# Editing a minibinder against a Kentron aspartyl protease

The surface this binder covered was mostly a face of β-strands, edged by loops and short helices, with both hydrophobic and acidic side chains exposed. The target was an aspartyl protease from an unclassified Candidatus Kentron, possibly just one domain of it, and the binder was a helical protein of 94 residues.

Target sequence: MGMFKKSVTVSNLFHMDKRFQADFWVDTGALYSFIPEDFLEEIHVEPTGKRNLILADGRTDTRLFGACNFEIDGFEEAVPCPIIFAPKASLFLLGATALENFGVGVDPISRDLKPILAVMGGFLASSGKAN

Starting binder: SEEEFERFADRVRKSPRGLQGVFRLLAFFNPKNRDEVREIYRSLSSKRGLTREDARELVRIARSSSGNDKFQRELVRALLRRFGLDPDEYFKER

Predicted starting complex, target first:
Amino acid sequence: MGMFKKSVTVSNLFHMDKRFQADFWVDTGALYSFIPEDFLEEIHVEPTGKRNLILADGRTDTRLFGACNFEIDGFEEAVPCPIIFAPKASLFLLGATALENFGVGVDPISRDLKPILAVMGGFLASSGKAN
Amino acid sequence: SEEEFERFADRVRKSPRGLQGVFRLLAFFNPKNRDEVREIYRSLSSKRGLTREDARELVRIARSSSGNDKFQRELVRALLRRFGLDPDEYFKER
């Protein structure tokens, strides 16, 4: 419901001169980021794996996964992130795993991304099983 | 290419979030070994580097993935270089 967009530059992990920029919907309900496959093909990103996903209607679907560098507007680093190859004309979604890789969260009041403070060297509650 | 690999390895060397992202990719594409990869990453800060034992484990993980994906080997090679280890010495086996 409180979805908003952020400009993201996506580049090939090993060839950063191959890139594009798009507005991504920030969707904390999506675990993974989605990029239309034609945009990935254009920057020479190839699938590196598959995963079975459970769709909203309860069916399973096998999706191709790859990896890209993401640069989110307002944050300086290019950060490697996994992505799903989505069908042409799909939405660009920025999922929870990308937000975790950037160390940011959604501020629902400002509808923007904010850094998350983390305890160096340890976690009070590890969620390794939950993911 | 060798030049593209060295450029990638240099970015991993210079970026804390880049380093974390590579470990998360390795864990992501190796779900059977996800906890082990995460433990290796978690121990880096306390140990101030990558131990030889953990380096060998990363190589084993990269080789045990389905299809011996070149992509995963490049990730581990970059990690080894980040910590001053020679990837060729660790990938020498046939």

All structures and binding outcomes here were computed, not measured. Each step edited the best design so far, called the parent sequence, and was compared with it.

## Step 1: V22P

Carrying V22P, the binder was predicted to be far weaker than the parent sequence. V22, in helix 2, had only grazed target P80, yet the variant could not be placed reliably. Proline lacks a backbone NH and probably distorted this interface helix. The edit was dropped.

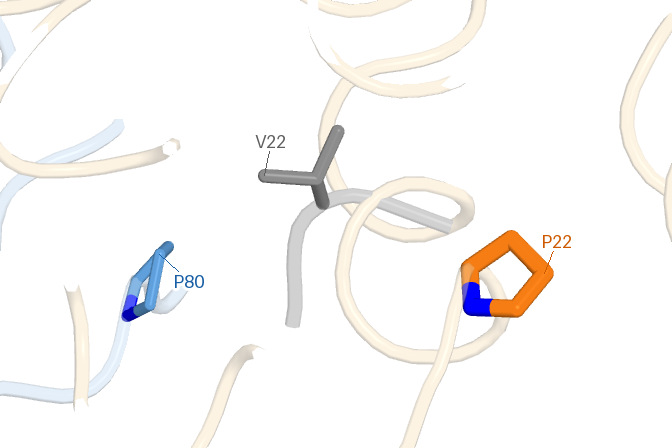
V22P overlaid on the parent's pose near target P80, with the old side chain gray, the new one orange and target residues blue. The close-ups each come from a single predicted structure, whose polar contacts are dashed; the text follows the consensus of the predictions, so the two can differ.

## Step 2: E4G

The E4G variant was predicted to bind more strongly, and it became the parent sequence. In helix 1, E4 had hydrogen-bonded to target H15, whereas glycine only brushed F14 and H15. Binder S1 picked up a backbone hydrogen bond to H15, and binder R11 reached target A78. Removing the side chain may have let the helix settle differently.

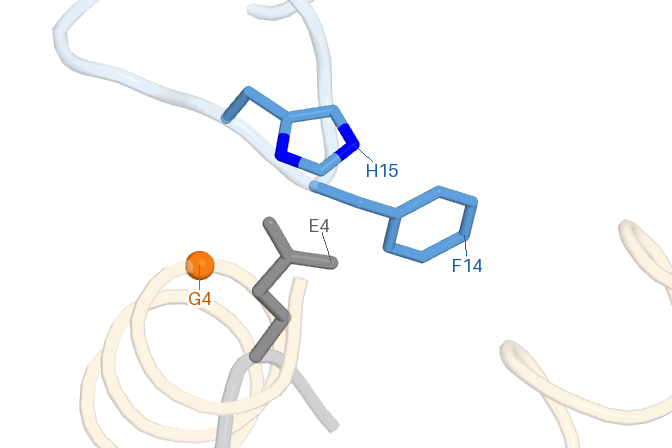
E4G beside target F14 and H15.

## Step 3: R24K, L44A, G67L and E74R

When introduced together, R24K, L44A, G67L and E74R improved predicted binding, and all were kept. On helix 2, K24 held arginine's contacts with target N101 and F123 and formed a salt bridge with E100. The loop residue L67 added packing against target T48 and G49. R74 lay against target F14 as glutamate had, and position 44 stayed off the interface. No single edit could be credited.

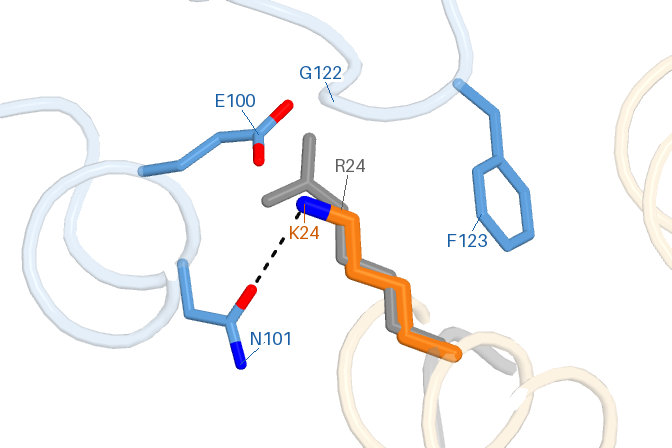
R24K with target E100, N101, G122 and F123.

## Step 4: F29Y

F29Y was worth a look, because it impaired predicted binding. F29, in helix 2, had rested on target T48, G49, F65 and G66. Tyrosine hydrogen-bonded to T48 but lost the other contacts, which suggested that this snug patch had little room for a hydroxyl. Phenylalanine stayed.

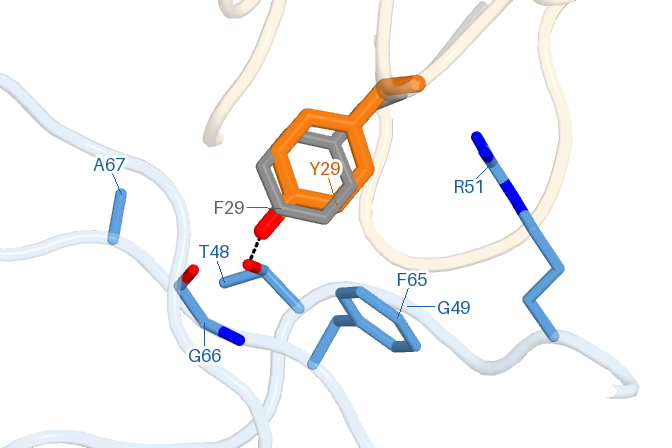
F29Y near target T48, G49, F65 and G66.

## Step 5: F71N

Carrying F71N, the binder was predicted to be about as strong as the parent sequence, which was retained. F71, in helix 5, had touched target L13, F14, T48 and A67, while asparagine reached only F14. Binder F5 also moved against F14, perhaps compensating. The large ring appeared dispensable.

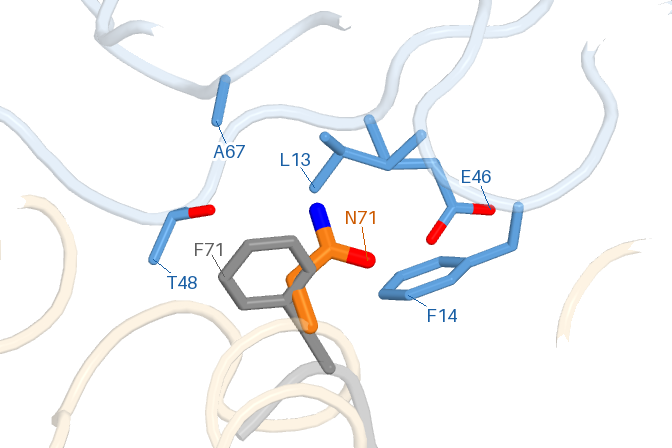
F71N near target L13, F14, T48 and A67.

## Step 6: R17S and R38T

The variant with R17S and R38T was expected to bind less strongly and was discarded. R17, in helix 2, had formed a salt bridge with target E77, lain against V79 and F102, and hydrogen-bonded to the F102 backbone. Serine managed only a hydrogen bond to E77. T38, in helix 3, still touched target F123, so losing R17's reach and charge was the likelier cause.

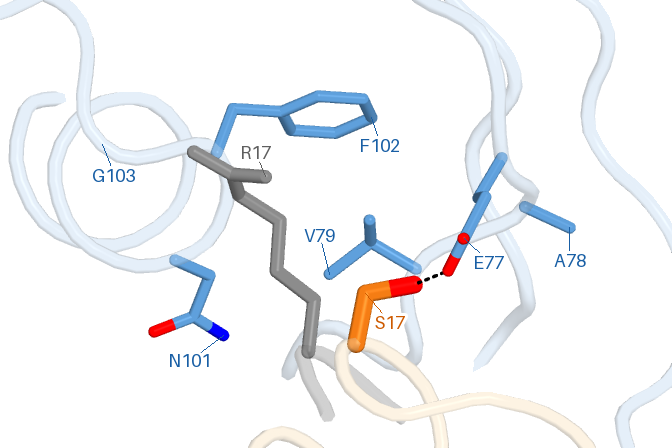
R17S near target E77, V79 and F102.

## Step 7: G21A

When introduced into this binder, G21A improved predicted binding and was carried forward. Glycine in helix 2 had hardly reached target P80, but alanine's methyl group sat against it, and binder F5 gained contact with target F14. Alanine probably filled a small gap while steadying the helix.

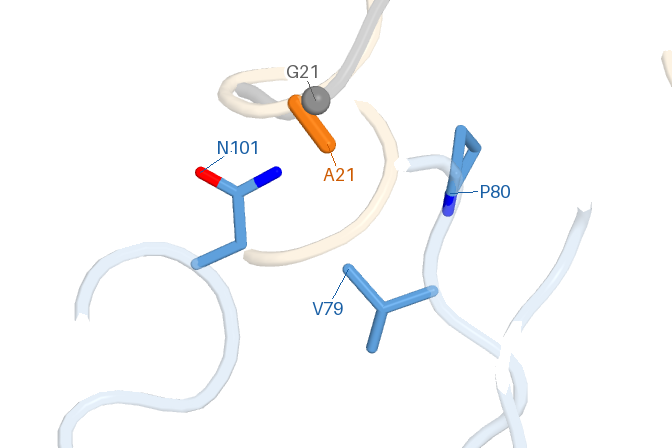
G21A with target V79, P80 and N101.

## Step 8: R11K and L75V

The pairing of R11K and L75V was worth a look, because it weakened modelled binding. R11, in helix 1, had leaned on target M16 and hydrogen-bonded to N69, and lysine only skimmed them. Position 75, in helix 5, was marginal with either residue. Charge alone apparently could not replace arginine's guanidinium group, although R11K was not tested separately. Neither edit was kept.

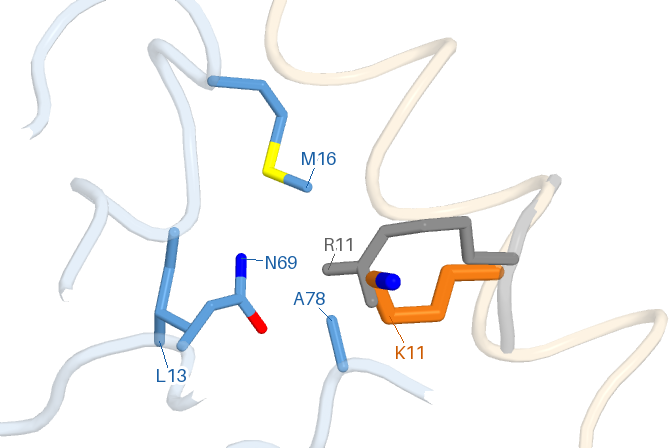
R11K near target M16, N69 and A78.

## Step 9: K70R

Carrying K70R, the binder was expected to be about as strong as the parent sequence. Neither side chain made a lasting target contact from this helix 5 position, and the parent was unchanged.

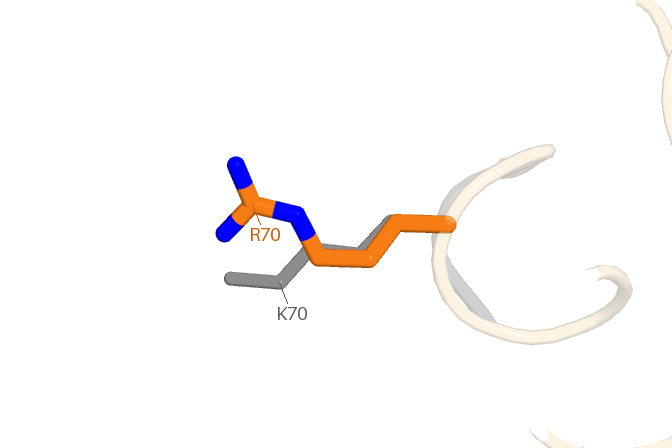
K70R, with no target residue close enough to draw.

## Step 10: R38M, L67Y, F71Y and L75N

The variant with R38M, L67Y, F71Y and L75N was predicted to bind far less strongly and was rejected. R38 had hydrogen-bonded to the target F123 backbone, L67 had touched target G49, and F71 had reached from target L13 to A67. The tyrosines may have crowded the area around target T48, but without a dependable pose the cause stayed unresolved.

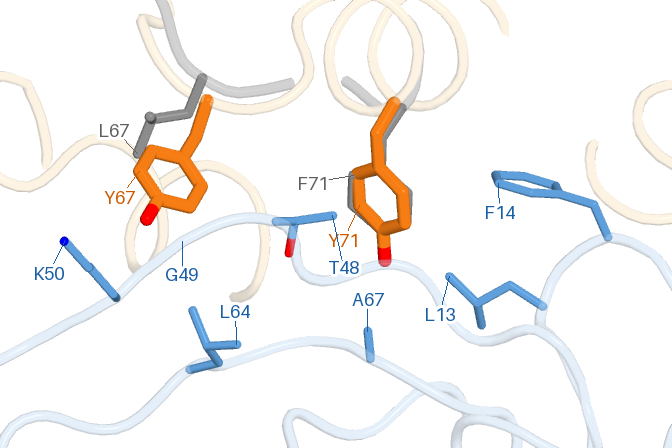
F71Y and L67Y near target L13, F14, T48, G49 and A67.

## Step 11: R11E

When introduced into this binder, R11E impaired predicted binding, so arginine stayed. Glutamate lost the hydrogen bond to target N69 and scarcely met M16, while binder R17 lost its packing on target V79 and its hydrogen bond to the N101 backbone. Together with step 8, this pointed to a need for arginine's length and hydrogen-bond donors.

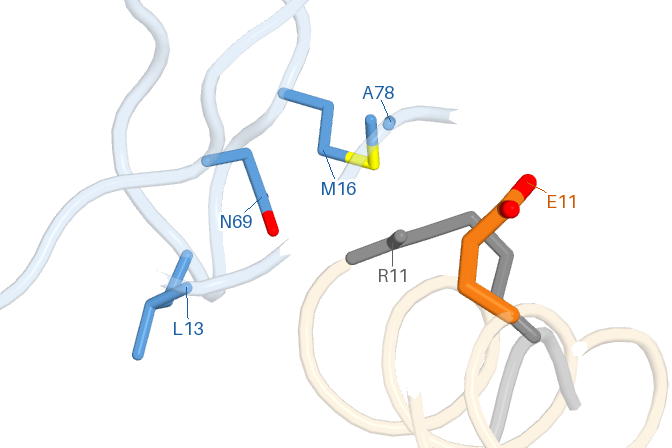
R11E near target M16, N69 and A78.

## Step 12: S1L

S1L was worth a look, because it didn't move predicted binding. The backbone hydrogen bond from this terminal residue to target H15 gave way to a glancing contact, suggesting that it had contributed little. Serine was retained.

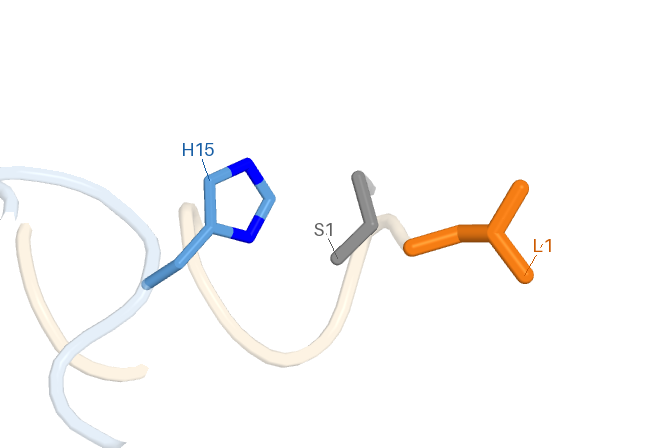
S1L beside target H15.

## Step 13: K70R and F71V

Carrying K70R and F71V, the binder was predicted to be stronger than the parent sequence, and it took over that role. R70 now formed a salt bridge with target E46, while V71 kept only the contact with target F14. Binder N68 hydrogen-bonded to E46, and binder Q72 met target T48. Since K70R alone had been neutral, the smaller valine may have let helix 5 shift toward E46, though F71V was never tried by itself.

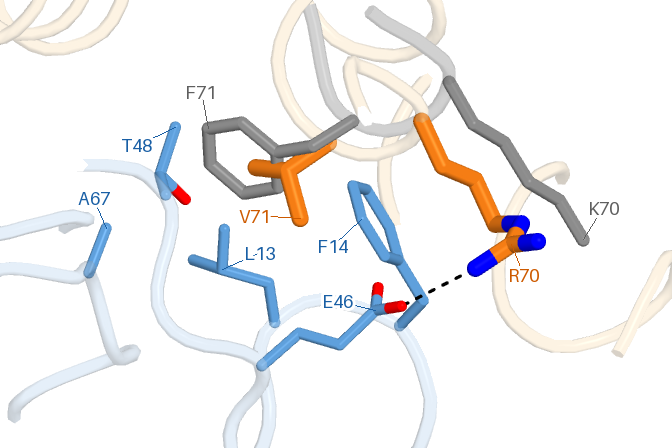
F71V and K70R with target L13, F14, E46, T48 and A67.

## Step 14: R17Q and F23V

The variant with R17Q and F23V was predicted to bind less strongly and was set aside. Glutamine kept the hydrogen bond to the target F102 backbone but could not form a salt bridge with E77. V23, also in helix 2, lost a faint contact with target F123, and binder K24 let go of target E100 and N101. As in step 6, position 17 seemed to need its charge, though a second edit again clouded the comparison.

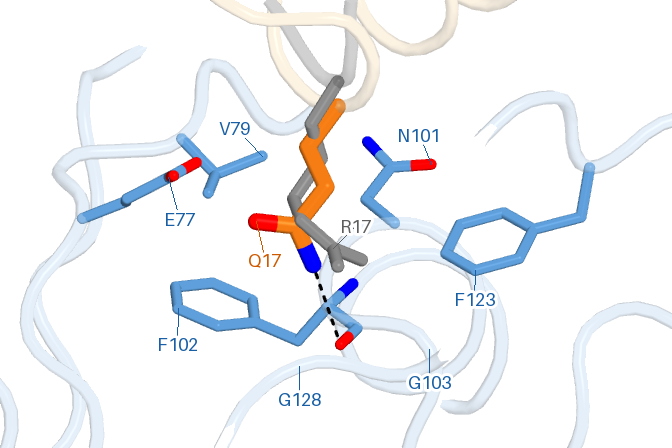
R17Q near target E77, V79, N101 and F102.

## Step 15: D10R and G18V

When introduced together, D10R and G18V improved predicted binding, and both were adopted. Glycine in helix 2 had only brushed target E77, whereas V18 joined binder A21 against target P80. R10, in helix 1, made no lasting contact, but binder R7 and R11 gained packing on target M16. Valine's hydrophobic contact was the more direct explanation, although D10R may have helped indirectly.

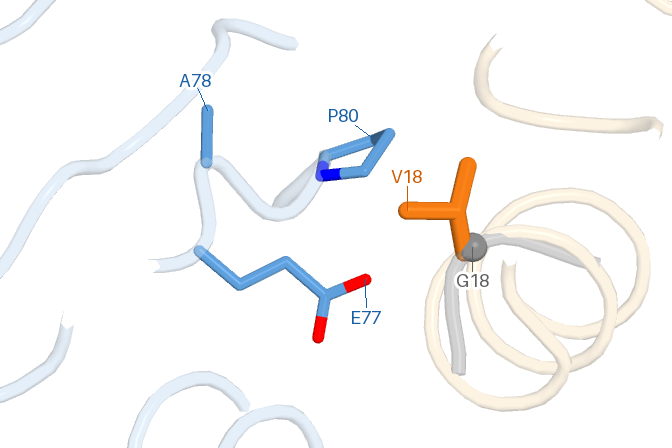
G18V with target E77, A78 and P80.

## Step 16: L67A and L75R

The combination of L67A and L75R was worth a look, because it reduced expected binding. Alanine kept the contact with target T48 but lost G49. R75 hydrogen-bonded to T48, while binder F5 and V71 came away from target F14. The new polar contact apparently did not repay the lost hydrophobic packing, and both edits were dropped.

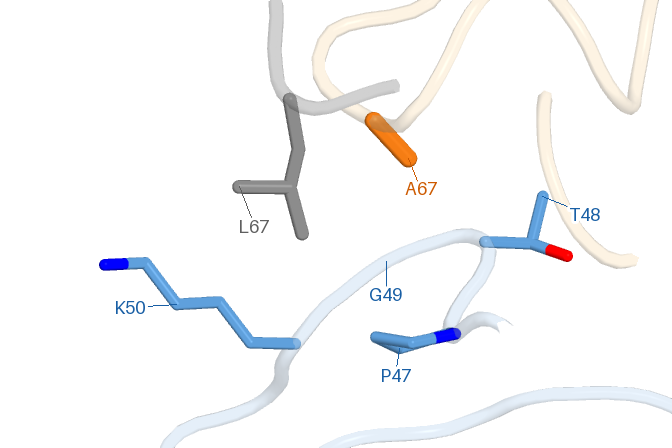
L67A near target T48 and G49.

## Step 17: F8S and L25F

Carrying F8S and L25F, the binder was predicted to be far weaker than the parent sequence, with no reliable placement on the target. F8, in helix 1, had covered target L13 and F14, and L25, in helix 2, had fitted against target A67 and P82. Serine may have left a cavity, and phenylalanine may have overfilled its site. Either could have sufficed, and neither was kept.

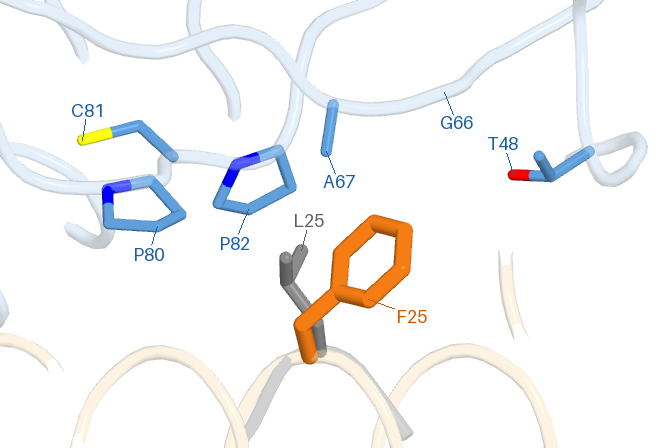
L25F near target A67, P80, C81 and P82.

## What the predictions favor

The best design came from step 15 and was predicted to bind far better than the start, with a confidently modelled interface. It carried E4G, D10R, G18V, G21A, R24K, L44A, G67L, K70R, F71V and E74R.

Final binder: SEEGFERFARRVRKSPRVLQAVFKLLAFFNPKNRDEVREIYRSASSKRGLTREDARELVRIARSSSLNDRVQRRLVRALLRRFGLDPDEYFKER

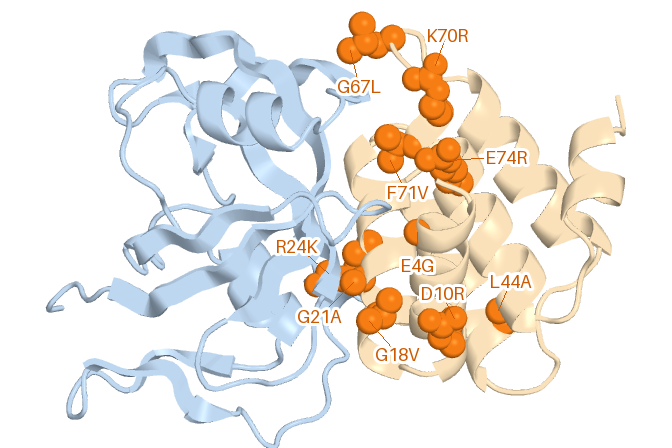
The final complex, with the target pale blue, the binder pale orange and side chains that differ from the start as orange spheres.

The predictions favored a closely fitted hydrophobic center built on helix 2. Small nonpolar residues at binder positions 18 and 21 met target P80, L25 sat against target A67 and P82, and F29 covered target T48, F65 and G66. Binder F28, never edited, lay against target Y32, R51, F65 and P82. Alongside, binder F8 covered target L13 and F14, and L67 covered target T48 and G49.

Around the rim, the models favored long basic side chains: binder R17 for target E77 and the F102 backbone, K24 for target E100, R70 for target E46, and R11 for target M16 and N69. Position 4 did better with glycine, and position 71 did not need a ring.

The changes to avoid were proline within helix 2, a hydroxyl on F29 and replacing R11. On the less certain evidence of combined edits, the predictions also disfavored losing the charge at 17, shrinking F8 or L67, enlarging L25, and pairing tyrosines at 67 and 71.